A phenylalanine in a loop, flanked by helices rich in methionines and aromatic rings, marked the site studied here on an HPt domain-containing protein from Sphingobacterium. The binder was an antibody Fv, with its heavy and light chains each numbered sequentially from the first residue. All structures and effects described here were computed, and none was measured experimentally.

Target sequence: MSKYLYIQPDLIKNNMFGDDQMIKTFIGMYLTHCQTDFNNLSQAVEQQDLAEISSKAHHMKPTMAYIGAKELHVQFQVLETAARRGTDLALILPLFHDLKKQFNHVMMELDHFYSSLS

Starting antibody: VH: QVQLVQSGAEVRKPGASVKVSCKASGDTSSTYIISWVRQAPGQGLEWMGSILPQYGMAAYAQKFQGRVTITADESTSTAYMELSSLRSEDTAIYYCARNTVFHPELDSWGKGTLVTVSS VL: DIQMTQSPSTLSASIGDRVTITCRASEGIIDLVAWYQQKPGKAPKLLIYKDPGHQSGAPSRFSGSGSGTDFTLTISSLQPDDFATYYCQQLLFLRLTFGGGTKLEIK

Modelled complex:
């Protein structure tokens, strides 16, 4: 990948003060934390627990903002709102599956960026 | 809940240095950030820098780069902020506060350390 | 760095009044804002952060709203304990930036 679709490396570098070692440490924590939080959201969807879906989607929003993944922040907001309003699960599942594909792409981009740092 | 206990008030002359401590107590098992925020008399809040004590990694506001050093001793759960080449405009209350990477809001604050720089 | 411009700098009001304090970010920060209350001689205290489904321990008369660059803190009916200085903070970046503060005084 010569270009990132979801993450913004310049925003990440500015937020982490431009220090490559600090950026690498932060992204290592992000890779683990974000995956764990997304797994918890996936479990809430499997359990068809609307309150938990809303709560777990809410927790994903700040971490997406930190890496510049604005599209995902919007999509997690859409999912959170739908779950909070009691939207039929048949309508939530397509939203979640699309979000899962985008999230996996973001994680691939973060891993690539992590590996590109000294 | 985390409590942050800061060292006592300091008086310094211009050109000197000061080192303020901030001891965290309570639940410190997760990764956290100690941020240093100062407030001059009658003025607003000004971020100076932050440290991840468990990694020993610090970052600084541009205004203070070169004059501030933030360190931590994880064995005592204590962070330190040292400000050098003091000027009269450095007279302020220096707060430490706690946030995390994923929750940058400052949910716990020390009581502040008054540093007075007088000629 | 993101500048946070807060207004007004001083606000005089009476007990029972509805007041609003505004904060503008120099660039879009989505809904990522926190509000702090500071009383004379004391450290700031986290009052409200950007969790629309979860409020901090703040009294219900306090509410935060806004997105993008424009944010408000509303106090629906002022109480004696509410006369303090209020600060906003952006939550998008770990390089912390605060609004200049709003001193809320008794009229």
């Amino acid at each position: 990948m010569s270009k990132y679709l979801y993450i913004q490396p310049d925003l990440i570098k500015n937020n982490m003060f431009g220090d490559d070692q600090m950026i690498k440490t932060f992204i290592g924590m992000y890779l683990t934390h974000c995956q764990t939080d997304f797994n918890n959201l996936s479990q809430a969807v499997e359990q068809q627990d609307l309150a938990e879906i809303s709560s777990k989607a809410h927790h994903m929003k700040p971490t997406m903002a930190y890496i510049g993944a604005k599209e995902l922040h919007v999509q997690f907001q859409v999912l959170e709102t739908a779950a909070r309003r009691g939207t039929d699960l048949a309508l939530i599942l397509p939203l979640f599956h699309d979000l899962k594909k985008q999230f996996n792409h973001v994680m691939m981009e973060l891993d690539h960026f992590y590996s590109s740092l000294s | 809940q985390v409590q942050l206990v800061q060292s006592g008030a300091e008086v310094r002359k211009p050109g000197a240095s000061v080192k303020v401590s901030c001891k965290a107590s309570g639940d410190t098992s997760s990764t956290y950030i100690i941020s240093w925020v100062r407030q001059a008399p009658g003025q607003g809040l000004e971020w100076m820098g932050s440290i991840l004590p468990q990694y020993g990694m610090a970052a600084y506001a541009q205004k203070f780069q070169g004059r501030v050093t933030i360190t931590a001793d994880e064995s005592t759960s204590t962070a330190y902020m040292e400000l050098s080449s003091l000027r009269s405009e450095d007279t302020a209350i220096y707060y430490c506060a706690r946030n995390t990477v994923f929750h940058p809001e400052l949910d716990s604050w020390g009581k502040g350390t008054l540093v007075t720089v007088s000629s | 760095d993101i500048q946070m411009t807060q207004s007004p700098s001083t606000l005089s009001a009476s007990i029972g009044d509805r007041v609003t304090i505004t904060c503008r970010a120099s660039e879009g920060i989505i809904d990522l804002v926190a509000w702090y209350q500071q009383k004379p001689g004391k450290a700031p205290k986290l009052l409200i952060y950007k969790d629309p489904g979860h409020q901090s321990g703040a009294p219900s008369r306090f509410s935060g709203s806004g997105s993008g660059t424009d944010f408000t803190l509303t106090i629906s009916s002022l109480q004696p304990d509410d006369f303090a200085t209020y600060y906003c903070q952006q939550l998008l970046f770990l390089r912390l930036t605060f609004g200049g503060g709003t001193k809320l005084e008794i009229k």

In the starting model, heavy CDR-H2 lay against target F17, M22, T25, F26 and M29, while CDR-H3 reached target F26, Y30, H33, T63 and Y66. Light CDR-L3 covered target L11, N15, F17, F26, A65 and Y66, and the other light loops met target H58, P62 and H73. Each trial introduced one or two swaps into the parent sequence, meaning the best design up to that point.

Trial 1 combined heavy F102→L with light L94→K, and predicted affinity decreased. In the parent, heavy F102 of CDR-H3 rested against target Y30, H33 and T63. Light L94 of CDR-L3 lay against target F26 and Y66 and hydrogen bonded to target N15 through its backbone. The variant could not be placed reliably, so its contacts were unknown. Losing a ring and putting a charge among aromatic side chains could each have been costly. Neither swap was kept.

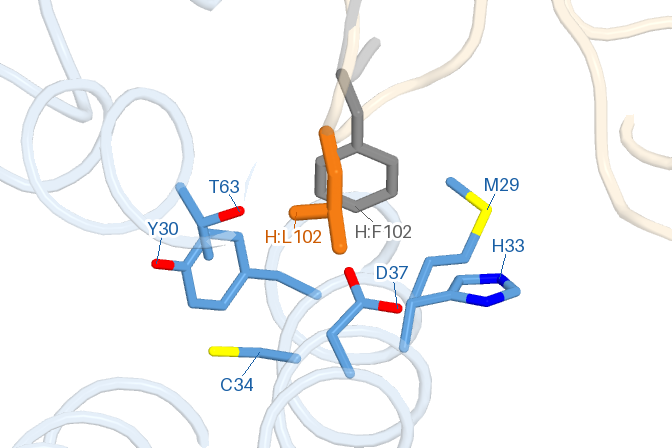
Heavy F102→L near target M29, Y30, H33 and T63, with the old side chain in gray, the new one in orange and target residues in blue. Dashes in these pictures mark polar contacts in a single prediction; the text follows the consensus of the predictions, so the two can differ.

Trial 2 paired heavy M57→T with light I30→T, leaving predicted affinity essentially unchanged. In CDR-H2, the shorter threonine kept methionine's contact with target M22 but no longer reached T25. In CDR-L1, threonine met target H73 as isoleucine had. Heavy F102 also lost contact with target T63. Smaller, more polar residues seemed tolerable at these positions, but the parent sequence stayed.

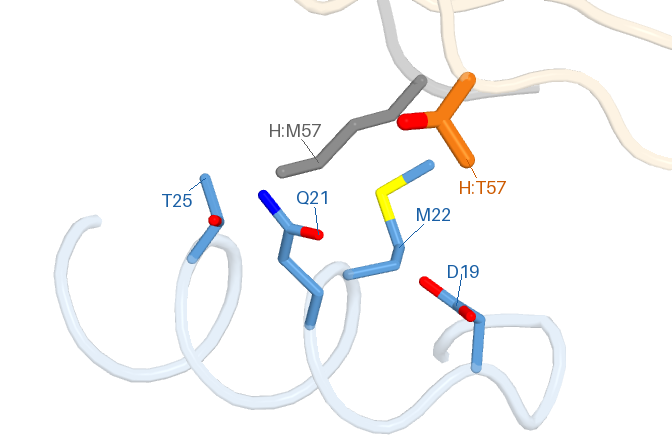
Heavy M57→T beside target D19, Q21, M22 and T25.

In trial 3, heavy H103→Y and light F93→S were introduced together, and the modelled interface improved greatly. Light F93 of CDR-L3 had leaned against target L11 and N15. Serine gave up L11, stayed against N15 and hydrogen bonded to its backbone. Heavy H103 of CDR-H3 had made no consistent contact, and the tyrosine only grazed target H33. Nearby, light L94 formed a backbone-to-backbone hydrogen bond with target N15, and the heavy V101 backbone bonded to target Y30, although heavy F102 lost target T63. A small polar residue may have let CDR-L3 settle closer to the asparagine, but neither swap was tested alone. Both entered the parent sequence.

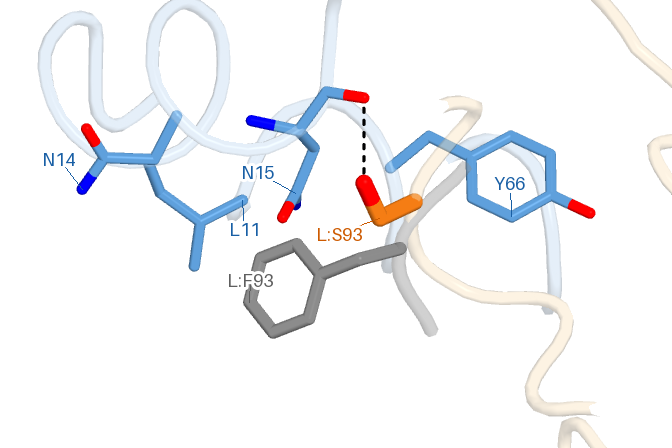
Light F93→S with target L11, N14, N15 and Y66.

Trial 4 tested light P52→E, with no appreciable effect on predicted affinity. Neither residue at this CDR-L2 position held a lasting contact with the target, so the new carboxylate had no evident partner. Elsewhere, light L92 slipped away from target A65. The proline was retained.

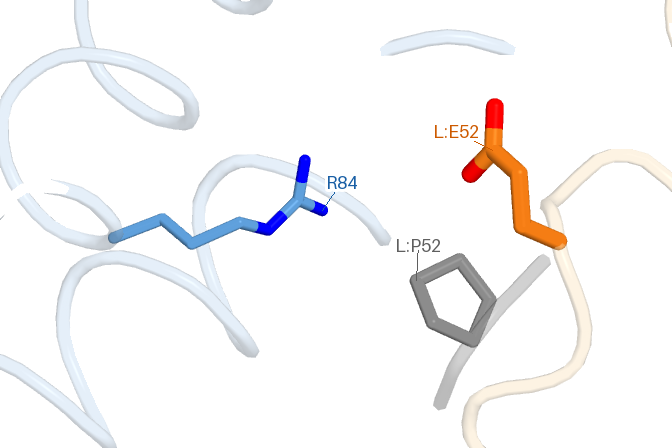
Light P52→E and target R84, with the old binder superimposed on the new pose.

Trial 5 brought together heavy F102→S and light P52→R, and the variant was predicted to bind far worse. In this parent, heavy F102 lay against target M29, Y30 and H33, with its backbone hydrogen bonded to target Y66, whereas light P52 had no regular partner. The variant's position on the target was too uncertain to describe. Serine could hardly replace a broad nonpolar ring, and trial 1 had also removed that ring, making heavy F102 the likelier source of the loss. Arginine at light 52 was never tested separately, however. Both swaps were discarded.

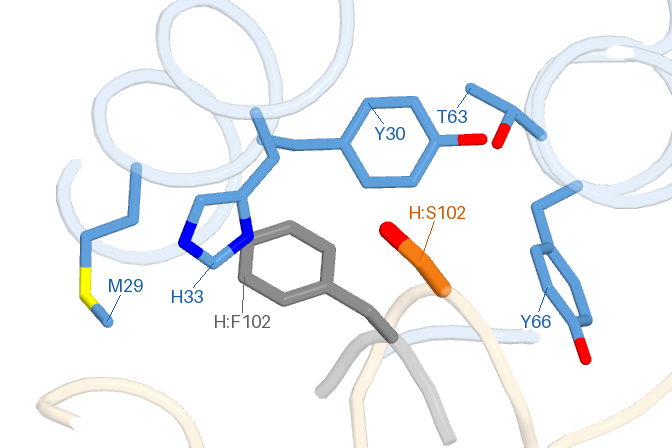
Heavy F102→S among target M29, Y30, H33, T63 and Y66.

Trial 6 made the single swap light I30→Y, and predicted affinity increased. Isoleucine and tyrosine both lay against target A65 and H73, so the identity of the partners did not explain the gain. A flat ring may have covered the small alanine and the histidine more fully than a branched aliphatic group, or the threonine of trial 2, could. Light Y30 joined the parent sequence.

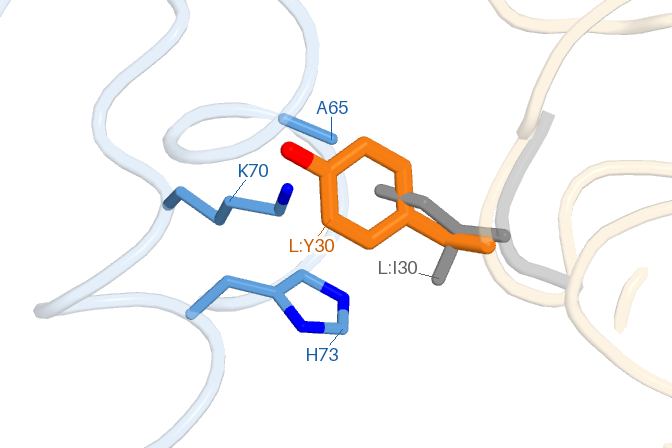
Light I30→Y next to target A65, K70 and H73.

With light L92→W in trial 7, the modelled interface deteriorated. This CDR-L3 leucine had rested against target A65 and Y66. Tryptophan kept A65, reached L11 and N15 and hydrogen bonded to N15, but lost Y66. Light L32 also left target Y66, and the heavy F102 backbone lost its bond to that residue. Light D31 gained a salt bridge with target K61, light D51 met target H58, and the light L91 backbone bonded to target Y66. These additions apparently did not compensate for the disturbed packing around the target tyrosine, and the leucine stayed.

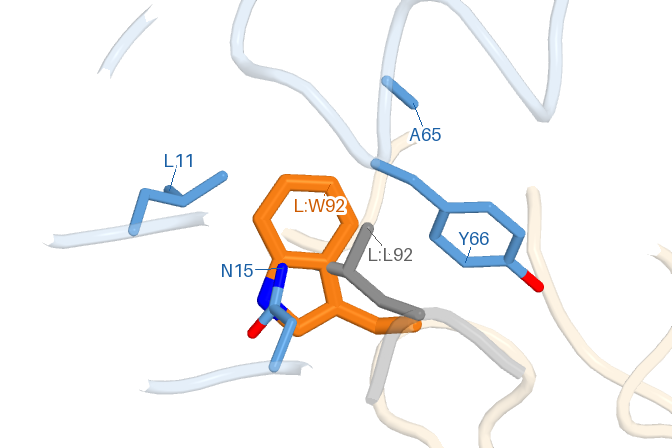
Light L92→W with target L11, N15, A65 and Y66.

Trial 8 examined light L91→G, and the design was predicted to bind about as well as its parent. Leucine and glycine alike only brushed target Y66, suggesting that this CDR-L3 side chain contributed little to the interface. The swap was not adopted in this trial.

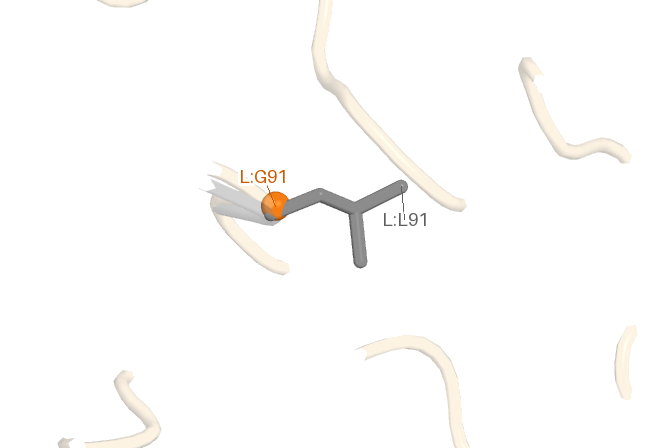
Light L91→G, with no target residue near enough to be drawn.

The swap in trial 9, light L92→V, was expected to reduce affinity. Where leucine had fitted against target A65 and Y66, the shorter valine merely skimmed those residues and N15. Heavy V101 gained target M29, heavy Y103 gained target H33, and the salt bridge from light D31 to target K61 reappeared, but light L32 again lost target Y66. A larger and a smaller residue had thus both loosened the packing at Y66, which suggested that leucine's size and shape suited this space. The parent sequence was kept.

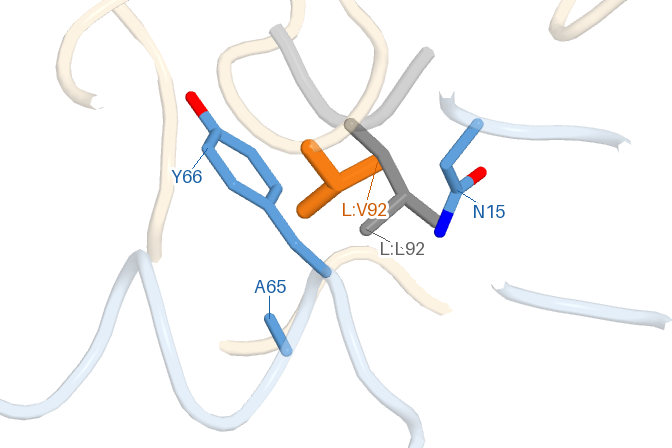
Light L92→V near target N15, A65 and Y66.

Trial 10 combined heavy Y55→W with light L91→F, and predicted affinity fell. Tryptophan in CDR-H2 lay against target T25 and M29, just as tyrosine had, and phenylalanine remained at the margin of target Y66. The only addition was a contact between light Y30 and target K70. These contacts did not account for the decrease, which could not be assigned to either larger residue. Neither was retained.

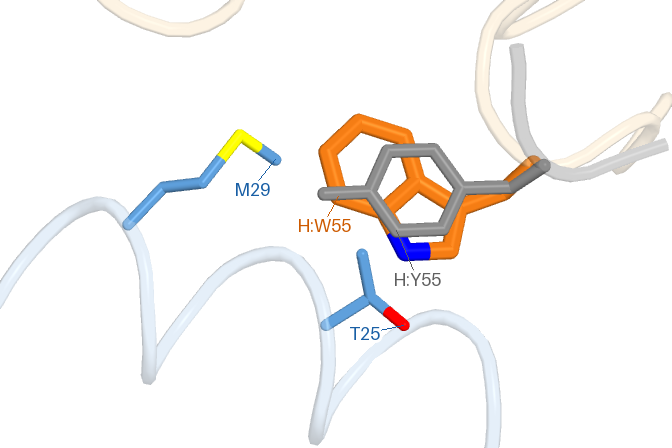
Heavy Y55→W beside target T25 and M29.

In trial 11, light K50→R made little difference to the modelled interface. The swap preserved the positive charge in CDR-L2, and neither side chain engaged the target consistently in this comparison. Lysine remained in place.

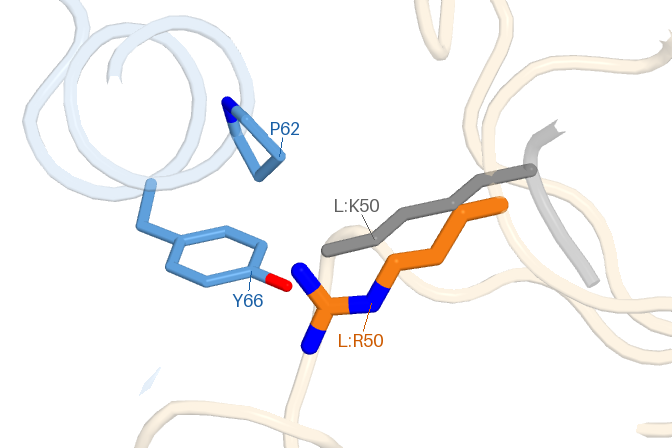
Light K50→R with target P62 and Y66.

Trial 12 paired heavy M57→L with light L91→G, and predicted affinity held level. Leucine, similar to methionine in size and nonpolar character, kept the contacts with target Q21 and M22, while light 91 still only grazed target Y66. Heavy V101 picked up target M29 as heavy Y55 lost it, and light L94 gained target M16 while light L32 lost target P62. These shifts appeared to balance, and the parent sequence stood.

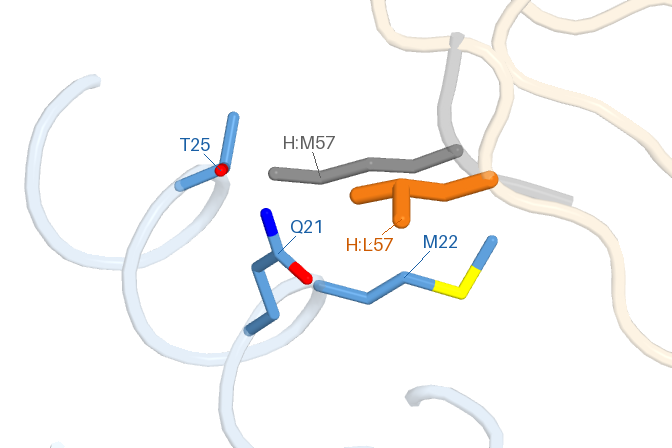
Heavy M57→L near target Q21, M22 and T25.

Trial 13 tested heavy M57→L alone, and expected affinity was much the same as the parent's. Leucine again met target Q21 and M22, and target M29 again passed from heavy Y55 to heavy V101. Light S93 lost its hydrogen bond to the target N15 backbone without an evident penalty, suggesting that this bond was not essential. The swap was set aside.

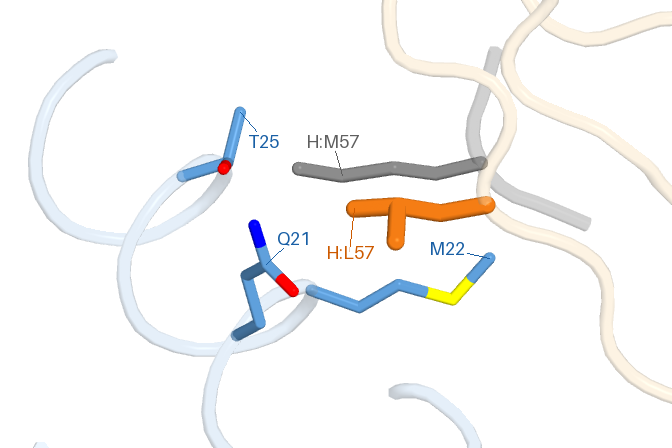
Heavy M57→L, as a single swap, with target Q21, M22 and T25.

Trial 14 introduced heavy S50→F with light L91→G, and the pair was expected to enhance affinity. Heavy S50 of CDR-H2 had contacted only target F17, whereas phenylalanine spanned F17 and M22. Around it, heavy I33 gained target F26, heavy A59 gained target M22 and heavy V101 gained target M29. Heavy V101 gave up its contact and hydrogen bond with target Y30, and heavy P104 left target Y66. Light 91 remained peripheral. Because the glycine alone had been neutral in this same parent, the gain probably came from the phenylalanine filling nonpolar space that serine had left open. Both swaps were carried forward.

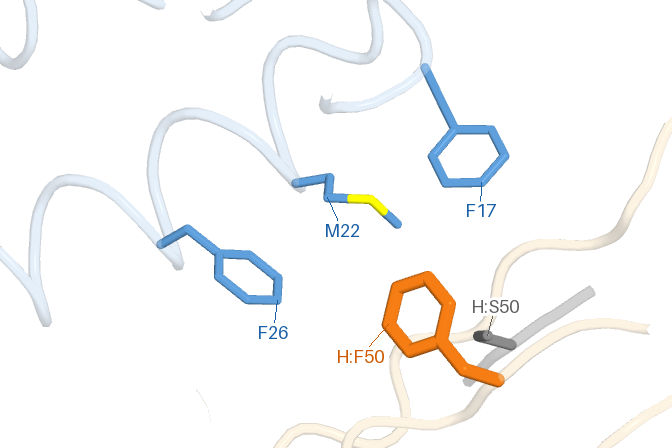
Heavy S50→F among target F17, M22 and F26.

Trial 15 combined heavy M57→L with light Q55→E, and the variant was predicted to bind neither better nor worse. Leucine reproduced methionine's contacts with target Q21, M22 and T25, although heavy A59 lost target M22. Light 55, in CDR-L2, found no stable partner as either an amide or an acid. The parent sequence was unchanged.

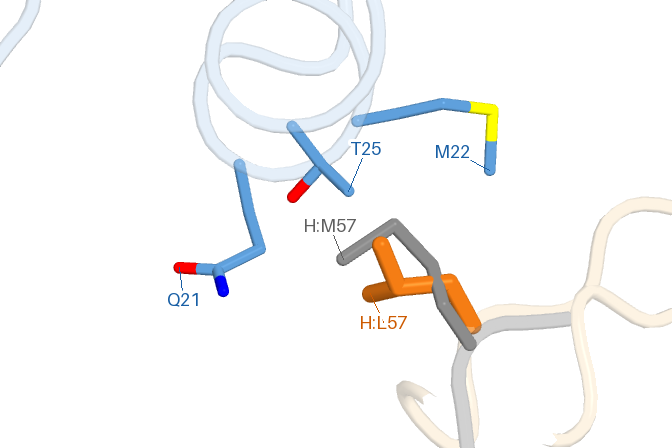
Heavy M57→L alongside target Q21, M22 and T25.

In trial 16, heavy Y55→V and light D51→A left predicted affinity about where it was. Tyrosine had covered target T25 and M29, whereas valine only brushed T25. Neither residue at light 51 contacted the target steadily. The ring at heavy 55 therefore seemed dispensable, unless the alanine had offset its loss. Neither swap was adopted.

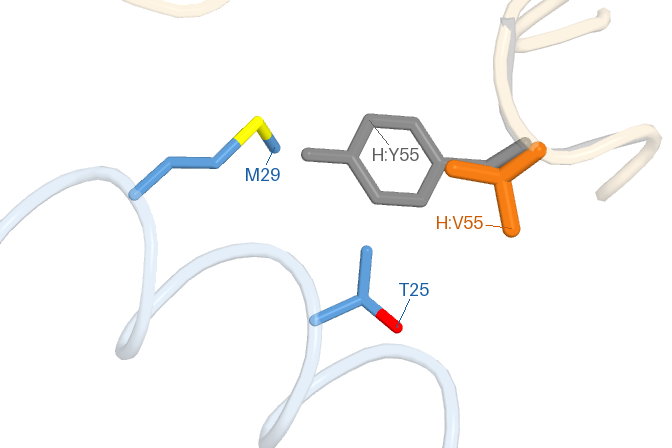
Heavy Y55→V near target T25 and M29.

The best design overall came from trial 14 and carried heavy S50→F and H103→Y with light I30→Y, L91→G and F93→S. It was predicted to bind far better than the starting antibody, and its interface was modelled with confidence.

Final antibody: VH: QVQLVQSGAEVRKPGASVKVSCKASGDTSSTYIISWVRQAPGQGLEWMGFILPQYGMAAYAQKFQGRVTITADESTSTAYMELSSLRSEDTAIYYCARNTVFYPELDSWGKGTLVTVSS VL: DIQMTQSPSTLSASIGDRVTITCRASEGIYDLVAWYQQKPGKAPKLLIYKDPGHQSGAPSRFSGSGSGTDFTLTISSLQPDDFATYYCQQGLSLRLTFGGGTKLEIK

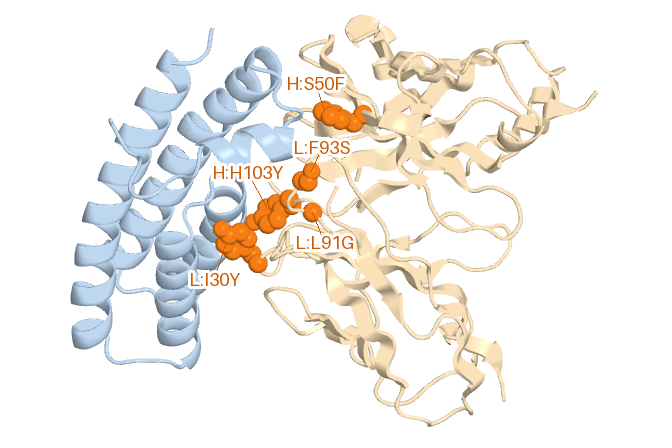
The final complex, with the target in pale blue, the antibody in pale orange and the side chains that differ from the start as orange spheres.

Taken together, the predictions favored close nonpolar coverage of target F17, M22, F26 and M29. Phenylalanine at heavy 50 suited this patch, alongside heavy V101 and light L94. They also favored keeping heavy F102 against target M29, Y30 and H33, although that inference rested on paired swaps. On the light chain, the preferred residues were tyrosine at 30, over target A65, K70 and H73, and leucine at 92, against target A65 and Y66. Serine at light 93, beside target N15, was favored jointly with heavy Y103, which lay against target P62 in the final model.

Heavy 57 tolerated leucine or threonine, and the swaps tried at light 50, 51 and 55 brought no predicted benefit. The models argued against tryptophan or valine at light 92, against the pairs that removed heavy F102, including the one that put lysine at light 94, and against enlarging heavy 55 and light 91 together. An added hydrogen bond or salt bridge was not enough to raise predicted affinity when the packing around target Y66 was disturbed.